# Minibinder variants against a Paenibacillus sigma subunit

The target is DNA-directed RNA polymerase subunit sigma from Paenibacillus, possibly a single domain of it.

Target sequence: MELSSPGERQQKQQFIEAIVAKVQEGDDEAFAILIHHFERQMYSYCYYLLTNREEAEDALQEIFLQAYRNLNQYIQNTNFSAWLYKIAYNHSMNVLKKRKRWYRLLLRSREIAPNPVPINHAAIIENMLELLTVEERHILLLRAVEQYSFTDIADIMGSNPAAIRKKYERLRAKIRNNDKEVFANGEMVQPN

Starting binder: GLDPAEFDVDLFLALDGMLYLVGYTEEELRKMLEASRPYLSEESYKNLEEGFNAFMEEQRDDNQ

Here is the predicted structure of the unmutated complex.
């Protein structure tokens, strides 16, 4: 989670756009500033989308490599953060598409009901992500990690804001109602 | 490279952000934060608590 006030987010966006311009003008070493700024939030995005640490680390590296290679295609001052997350979204969809092909072969041998989940952060997120489609995961993560508007999310995902808003309200209802049932019947606190 | 200890804090904060967005209250999330204390180093818990408090203050200001 990246914690910023609205005024700080605007100042950071202006700073990032200036750094992007320097890289586009040939200051390749300035790209490291972009990596440092985005890497933690991008890792969180990739981790919760892919649910695998090594795949998230690999995705993080590939996303920044693609951003660097394609930076001259970015139009200055049109929202670099959203442009980067469009790359991340497209890469993550490719990873999940490849995983789905492999999982179709493996799921018949690995369909096991999840064990009862002990109360901790990781357990809550696993239950939440199992309820969500891939698209719903992207919407939630883009809201949580970057606080994007529904308009920005629609642009990143190739959709429209009304459809994104509708899907967002649906996923909220699914998660909150299911988690209340889990907390009421399961364990939010580890037993003695 | 990424610091594994800082990754764990960042992942917890991102989870808290997601849970808040789907309707968890600050009180519920604070109870979960406090329950995590035995599983984290003193430094990691302090960083998580500071990040959590800053996030919740931002949300209160935005709602006003």
């Amino acid at each position: 989670m990246e914690l910023s006030s609205p005024g700080e987010r605007q100042q950071k966006q202006q700073f990032i756009e200036a750094i992007v311009a320097k890289v586009q003008e040939g200051d390749d070493e300035a790209f490291a500033i972009l990596i440092h700024h985005f890497e933690r939030q991008m890792y969180s995005y990739c981790y919760y989308l892919l649910t695998n640490r090594e795949e998230a680390e690999d995705a993080l590296q590939e996303i920044f490599l693609q951003a660097y290679r394609n930076l001259n295609q970015y139009i200055q001052n049109t929202n670099f953060s959203a442009w980067l997350y469009k790359i991340a979204y497209n890469h993550s969809m490719n990873v999940l598409k490849k995983r789905k092909r492999w999982y179709r072969l493996l799921l018949r041998s690995r369909e096991i009901a999840p064990n009862p989940v002990p109360i901790n952060h990781a357990a809550i997120i696993e239950n939440m992500l199992e309820l969500l489609t891939v698209e719903e995961r992207h919407i939630l993560l883009l809201r949580a990690v970057e606080q994007y508007s529904f308009t920005d999310i629609a642009d990143i995902m190739g959709s429209n804001p009304a459809a994104i808003r509708k899907k967002y309200e649906r996923l909220r209802a699914k998660i909150r109602n299911n988690d209340k049932e889990v907390f009421a019947n399961g364990e939010m606190v580890q037993p003695n | 490279g990424l610091d594994p200890a800082e990754f764990d804090v960042d992942l917890f904060l991102a989870l808290d952000g997601m849970l808040y967005l789907v309707g968890y209250t600050e009180e519920e999330l604070r109870k979960m934060l406090e329950a995590s204390r035995p599983y984290l180093s003193e430094e990691s818990y302090k960083n998580l608590e500071e990040g959590f408090n800053a996030f919740m203050e931002e949300q209160r200001d935005d709602n006003q």

Nothing here was measured in an assay: all structures and effects on binding are a model's predictions.

## Leucine in place of Met18, phenylalanine in place of Leu19, tyrosine in place of Leu33

The first design changes two hydrophobic residues in the binder's first helix and one in its second. The starting binder has no reliable placement on the target, so their contacts are unknown. Computed binding goes down. The variant cannot be placed reliably either, leaving the cause open, and the start remains the working design.

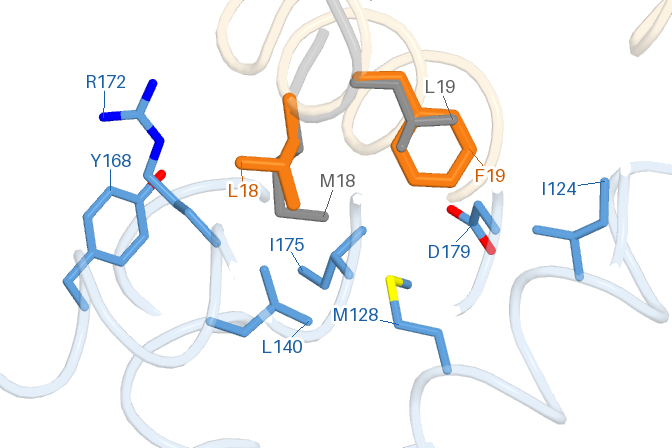
Leu18 and Phe19 (orange) replace methionine and leucine (gray) near target Met128, Leu140 and Ile175 (blue), with the old binder overlaid on the new pose. In every panel, a dashed line is a polar contact in that particular model; the text follows the consensus of the predictions, so the two can differ.

## Valine in place of Phe7, aspartate in place of Leu15, lysine in place of Asp62

These mutations make helix 1 less hydrophobic and reverse a charge in helix 3, all at positions without established partners. Predicted affinity decreases. The pose is still too uncertain to explain why, and the mutations are dropped.

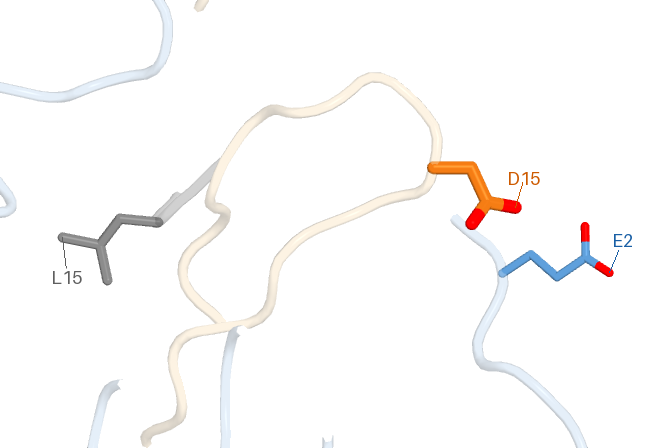
Aspartate in place of Leu15, with target Glu2 and the old binder superimposed on the new pose.

## Tryptophan in place of Leu11, phenylalanine in place of Ala14, tryptophan in place of Met18

Three helix 1 residues, their contacts unresolved, become large aromatics. The design is predicted to bind more weakly and is set aside. Crowding on one helical face is conceivable, but there is no dependable pose to support that reading.

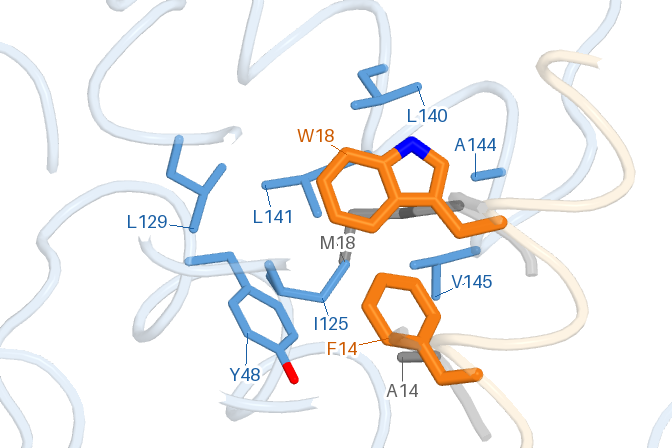
Tryptophan in place of Met18 and phenylalanine in place of Ala14, near target Tyr48, Leu141 and Val145.

## Lysine in place of Gly17

Binder Gly17 lies within helix 1 and has no known partner. With lysine there, computed binding goes up. The binder now takes a credible pose, with Lys17 against target Ala144. Lysine favors a helix more than glycine does, so it may steady the backbone as well as add contact. This becomes the working design.

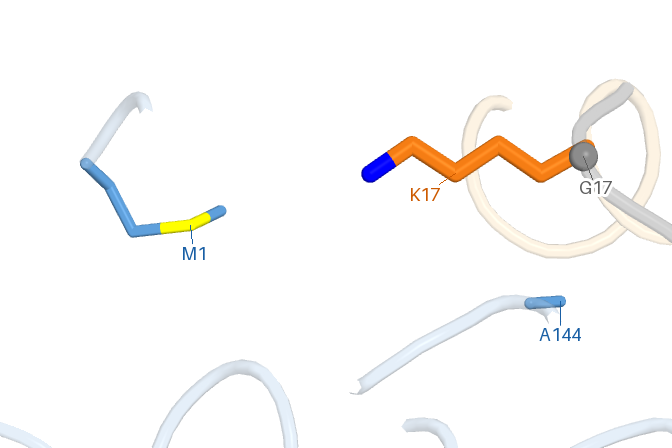
Lysine in place of Gly17, with target Met1 and Ala144.

## Aspartate in place of Leu15

In the working design, Leu15 of helix 1 rests against target His121 and Ile125. Aspartate is predicted to destabilize the complex, and the placement becomes uncertain again. In this background, the mutation probably gives up nonpolar contact without adequately satisfying the new charge. The working design is unchanged.

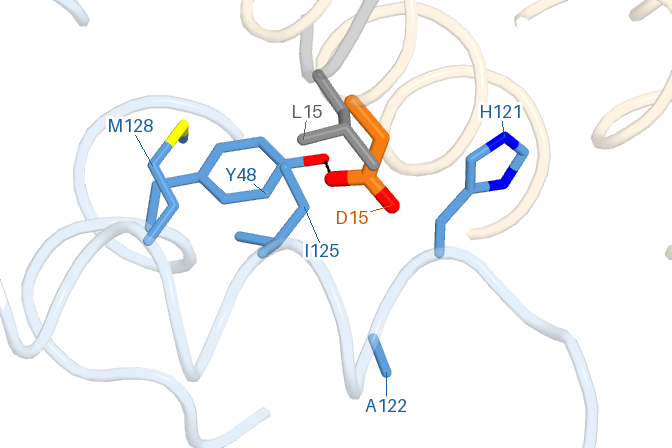
Aspartate in place of Leu15, among target Tyr48, His121 and Ile125.

## Glutamine in place of Val22

Binder Val22, at the end of helix 1, meets target Leu140 and Ile175. Predicted affinity decreases sharply with glutamine, and no trustworthy pose remains. A longer side chain with a polar amide likely suits this hydrophobic patch poorly. Valine stays.

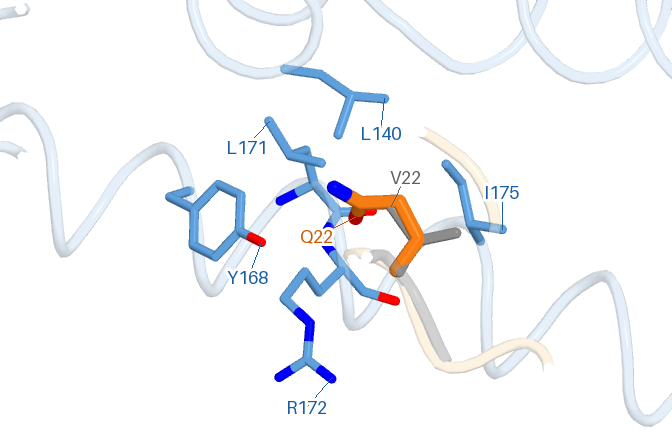
Glutamine in place of Val22, overlaid on the earlier pose beside target Leu140, Arg172 and Ile175.

## Phenylalanine in place of Asp16

Binder Asp16, in helix 1, makes no lasting contact with the target. The phenylalanine design is predicted to bind much more tightly. The new ring lies against target His121, and binder Leu2 gains contacts with target Tyr47, Tyr48 and Thr51. Exchanging a charge for an aromatic surface plausibly extends the interface and seats the helix better. Phe16 joins Lys17 in the working design.

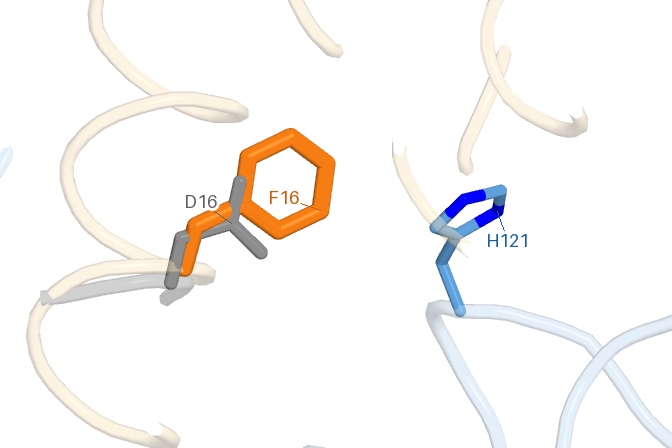
Phenylalanine in place of Asp16, beside target His121.

## Tyrosine in place of Asn63

Binder Asn63, at the end of helix 3, has no consistent target partner. Computed binding is essentially unchanged. Tyrosine finds no partner either, which probably explains the indifference, and it is not kept.

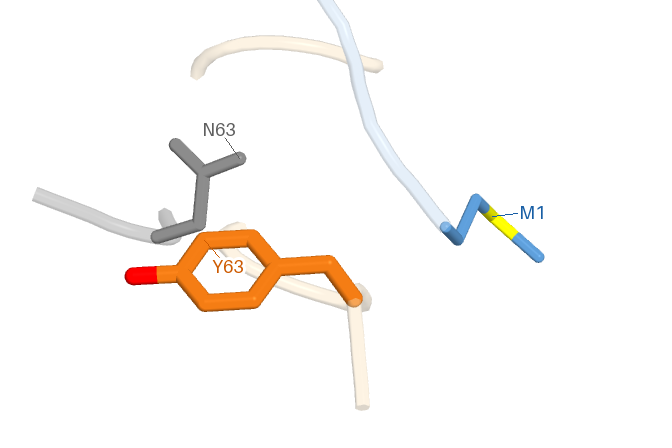
Tyrosine in place of Asn63, with target Met1 and the old binder overlaid on the new pose.

## Valine in place of Phe7, aspartate in place of Leu15, glycine in place of Leu21

All three sit in helix 1. Binder Phe7 touches target Tyr47 and Tyr48, and Leu15 touches target His121 and Ile125. Binder Leu21 contacts target Leu140, Arg143 and Ala144, while its backbone hydrogen-bonds to target Tyr168 and Arg172. Together, the mutations are predicted to stabilize the complex.

The binder shifts. Val7 meets target Tyr43, and binder Leu2 leaves its former partners for target Glu39, Arg40 and Tyr43. Gly21 retains the backbone hydrogen bonds. Asp15 keeps leucine's neighbors and adds hydrogen bonds to target Tyr48 and His121 and a salt bridge with target Arg108.

Aspartate alone lowered computed binding earlier, before Phe16 was present. Perhaps the smaller side chains at 7 and 21 permit a pose that satisfies its charge, though no single mutation can take the credit. All three enter the working design.

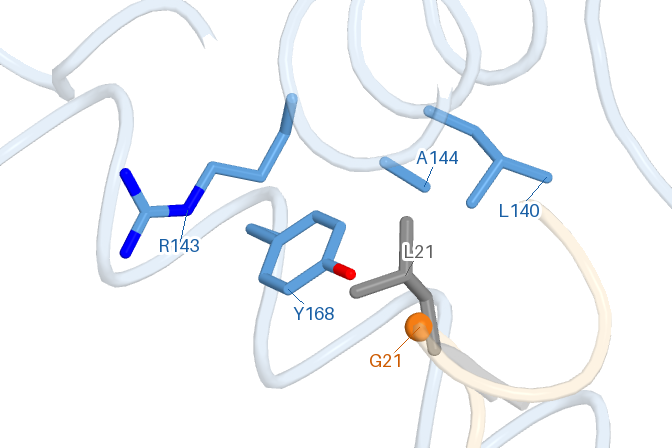
Glycine in place of Leu21, near target Leu140, Arg143, Ala144 and Tyr168.

## Isoleucine in place of Phe12, glutamate in place of Ala35, tyrosine in place of Phe55

Each binder helix receives a mutation. Phe12 contacts target Ile119 and His121, Ala35 grazes target Asn120, and Phe55 leans on target Gln147. Predicted affinity stays about level.

Ile12 keeps only the Ile119 contact. Hydrogen bonds form from Glu35 to target Asn120, Tyr55 to the backbone of target Ala144, and binder Glu58 to target Gln147. These may merely replace bonds to water, or offset the lost packing. None of the mutations is retained.

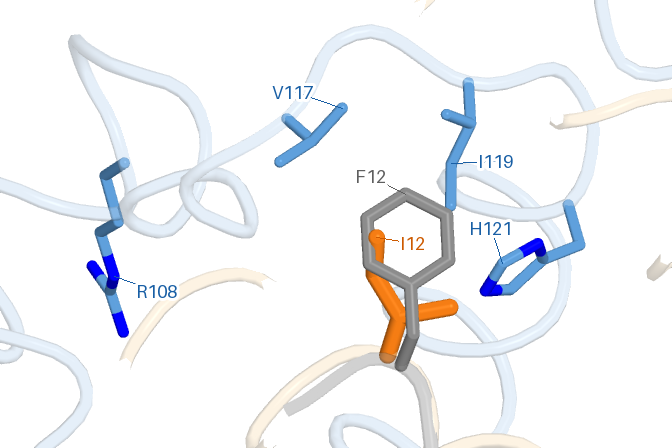
Isoleucine in place of Phe12, near target Ile119 and His121.

## Isoleucine in place of Met18

From helix 1, Met18 reaches target Tyr48, Met128, Leu140 and Leu141. Computed binding hardly moves with isoleucine. It keeps those partners and adds target Ile125 and Val145, while the backbone of binder Asp15 gains a hydrogen bond to Tyr48. The two similarly sized hydrophobic residues apparently fill this site comparably. Met18 stays.

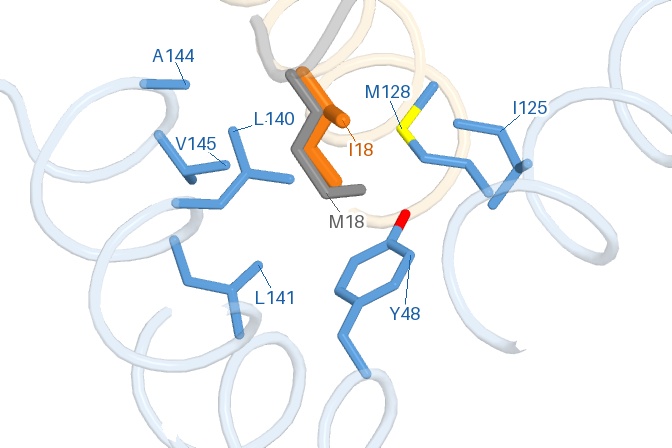
Isoleucine in place of Met18, among target Tyr48, Ile125, Met128, Leu140 and Leu141.

## Aspartate in place of Glu58

Binder Glu58, in helix 3, forms a salt bridge with target Arg9. Shortening it leaves predicted affinity much the same. Asp58 has no steady partner, while binder Tyr24 picks up target Phe183. The bridge seems to contribute little, as is common for exposed ion pairs. The working design keeps glutamate.

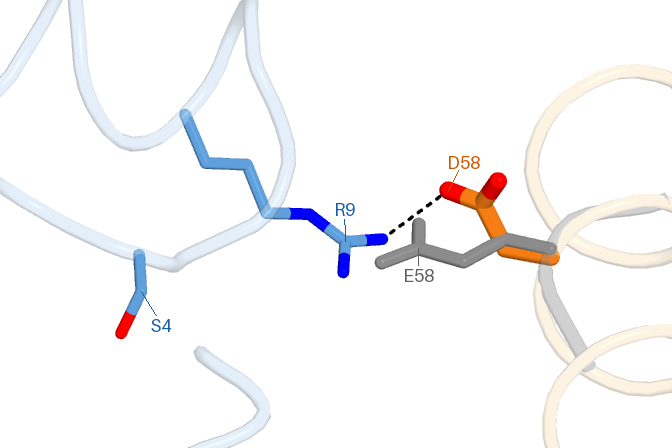
Aspartate in place of Glu58, with target Ser4 and Arg9.

## Leucine in place of Met18, glutamine in place of Gly23, tyrosine in place of Gln59

Binder Met18 occupies the hydrophobic site around target Met128. Gly23, in the loop after helix 1, brushes target Arg172, and Gln59 in helix 3 hydrogen-bonds to target Gln147. Computed binding goes down steeply.

The pose moves. Leu18 loses Met128 and gains target Val145, Gln23 contacts Arg172 and hydrogen-bonds to target Arg176, and Tyr59 has no stable partner. Binder Gly21 loses its bond to target Tyr168, and Glu58 its salt bridge. Replacing a loop glycine may distort the end of helix 1, but the three effects cannot be separated. All are discarded.

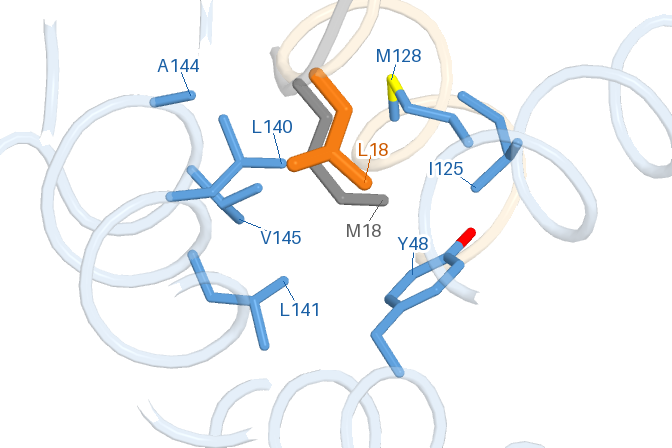
Leucine in place of Met18, among target Tyr48, Met128, Leu140 and Val145.

## Aspartate in place of Glu6, alanine in place of Asp8, tyrosine in place of Glu57

In helix 1, Glu6 and Asp8 form salt bridges with target Arg40 and Arg53, respectively. Glu57 in helix 3 just reaches target Leu3. The design is predicted to bind about as tightly as before. Asp6 preserves its bridge, Ala8 only skims target Glu111, and Tyr57 makes no persistent contact. The Arg53 bridge thus looks dispensable, at least in this combination. Nothing is carried forward.

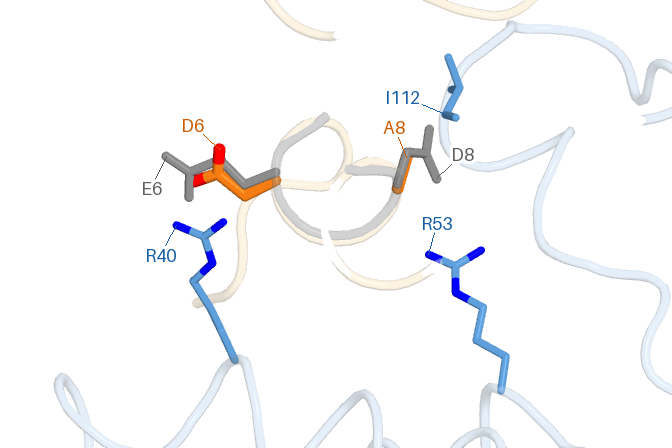
Aspartate in place of Glu6 and alanine in place of Asp8, with target Arg40 and Arg53.

## Valine in place of Glu50

Binder Glu50, in helix 3, does not steadily engage the target. The predicted stability of the complex is little altered. Valine is likewise unengaged, and the bridge from binder Glu58 to target Arg9 lapses, again at no evident cost. Glu50 remains.

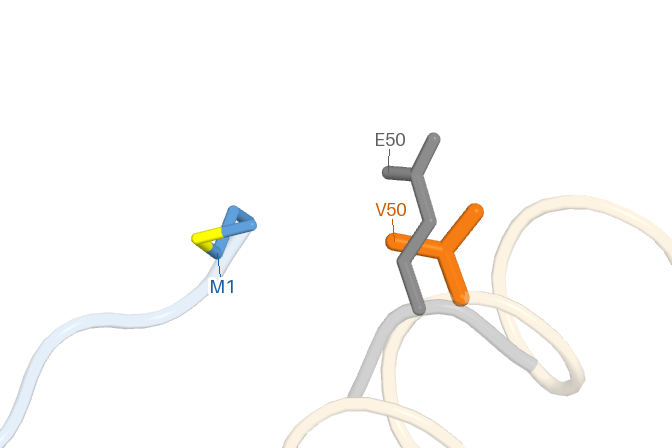
Valine in place of Glu50, with target Met1.

## Tyrosine in place of Phe12, alanine in place of Pro38, lysine in place of Glu50

Binder Phe12 lies against target Ile119 and His121, whereas Pro38 in helix 2 and Glu50 in helix 3 lack regular partners. Computed binding holds roughly steady. Tyr12 keeps only His121, and the other two remain unengaged. Position 12 appears to accept several bulky side chains. The working design stands.

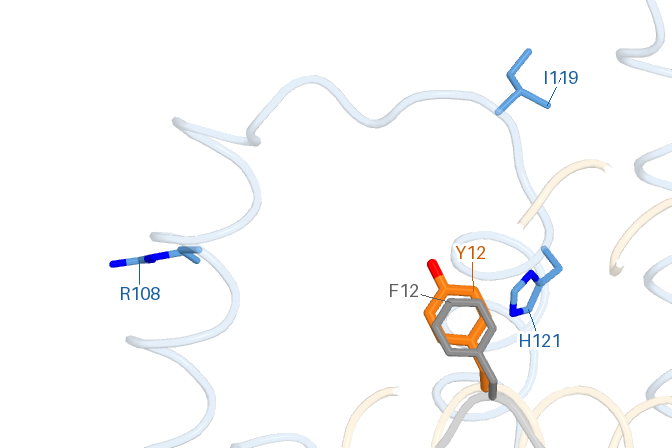
Tyrosine in place of Phe12, near target Arg108, Ile119 and His121.

## Glutamine in place of Glu6

Binder Glu6 both rests against target Arg40 and pairs with its charge. Predicted affinity shows no clear change with the neutral amide. Gln6 keeps the contact without the salt bridge, and binder Glu58's bridge also disappears. Charge at position 6 therefore seems optional. The mutation is not adopted.

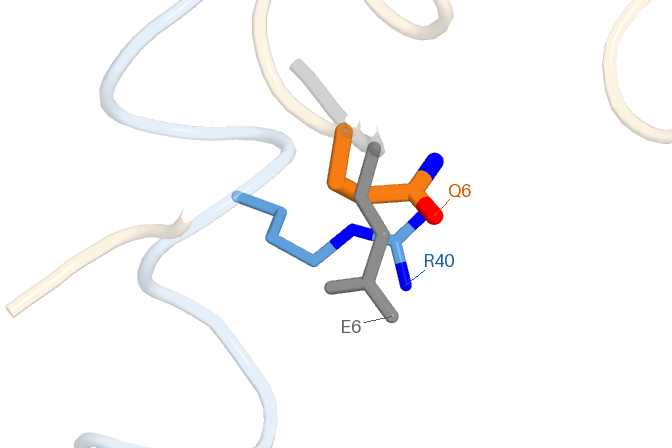
Glutamine in place of Glu6, beside target Arg40.

## Isoleucine in place of Val22, glutamine in place of Glu50, methionine in place of Phe55

Binder Val22 now nestles among target Met128, Leu140, Arg172 and Ile175. In helix 3, Glu50 has no steady partner and Phe55 contacts target Gln147. This design is predicted to bind more weakly.

Ile22 loses Leu140, and Met55 trades Gln147 for target Leu3. Binder Glu58 and Gln59 lose their bonds to target Arg9 and Gln147. Since position 50 has tolerated other mutations, a poorer fit at 22 or the lost ring at 55 is the likelier cause. None is kept.

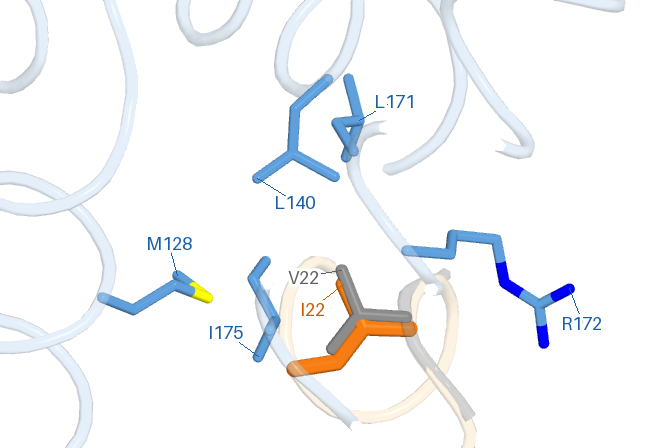
Isoleucine in place of Val22, among target Met128, Leu140, Arg172 and Ile175.

## The final design and what the target wants

The highest-ranked design: GLDPAEVDVDLFLADFKMLYGVGYTEEELRKMLEASRPYLSEESYKNLEEGFNAFMEEQRDDNQ

It carries Val7, Asp15, Phe16, Lys17 and Gly21, and is predicted to bind far more tightly than the start, with a confidently modelled interface.

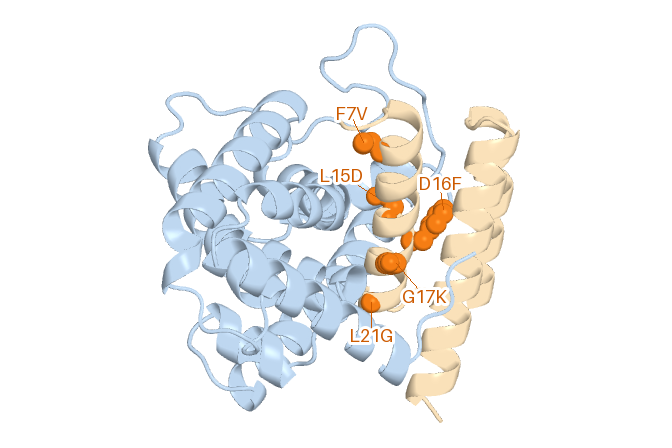
The final complex, with the target pale blue, the binder pale orange and side chains that differ from the start as orange spheres.

The predictions favor an interface carried by helix 1, with a hydrophobic center. Binder Leu11 and Ala14 lie against target Tyr48, and Leu19 against target Ile125. Position 18 suits methionine or isoleucine, and position 22 a compact nonpolar residue such as valine, both facing target Met128 and Leu140. The clearest single gains come from phenylalanine at 16, against target His121, and lysine rather than glycine at 17, finally beside target Val145.

Aspartate at 15 is favored only in context. Alongside Val7, Phe16 and Gly21, it reaches target Tyr48, Arg108 and His121, while the Gly21 backbone bonds to target Tyr168 and Arg172. The salt bridges from binder positions 6, 8 and 58 appear to matter little, and positions 12, 50 and 63 tolerate the mutations tried.

The predictions argue against polar glutamine at 22 and against aspartate at 15 without partners for its charge. With less certainty, because the mutations came in groups, they also disfavor loading positions 11, 14 and 18 with aromatics, replacing the loop's Gly23, and removing the ring at 55.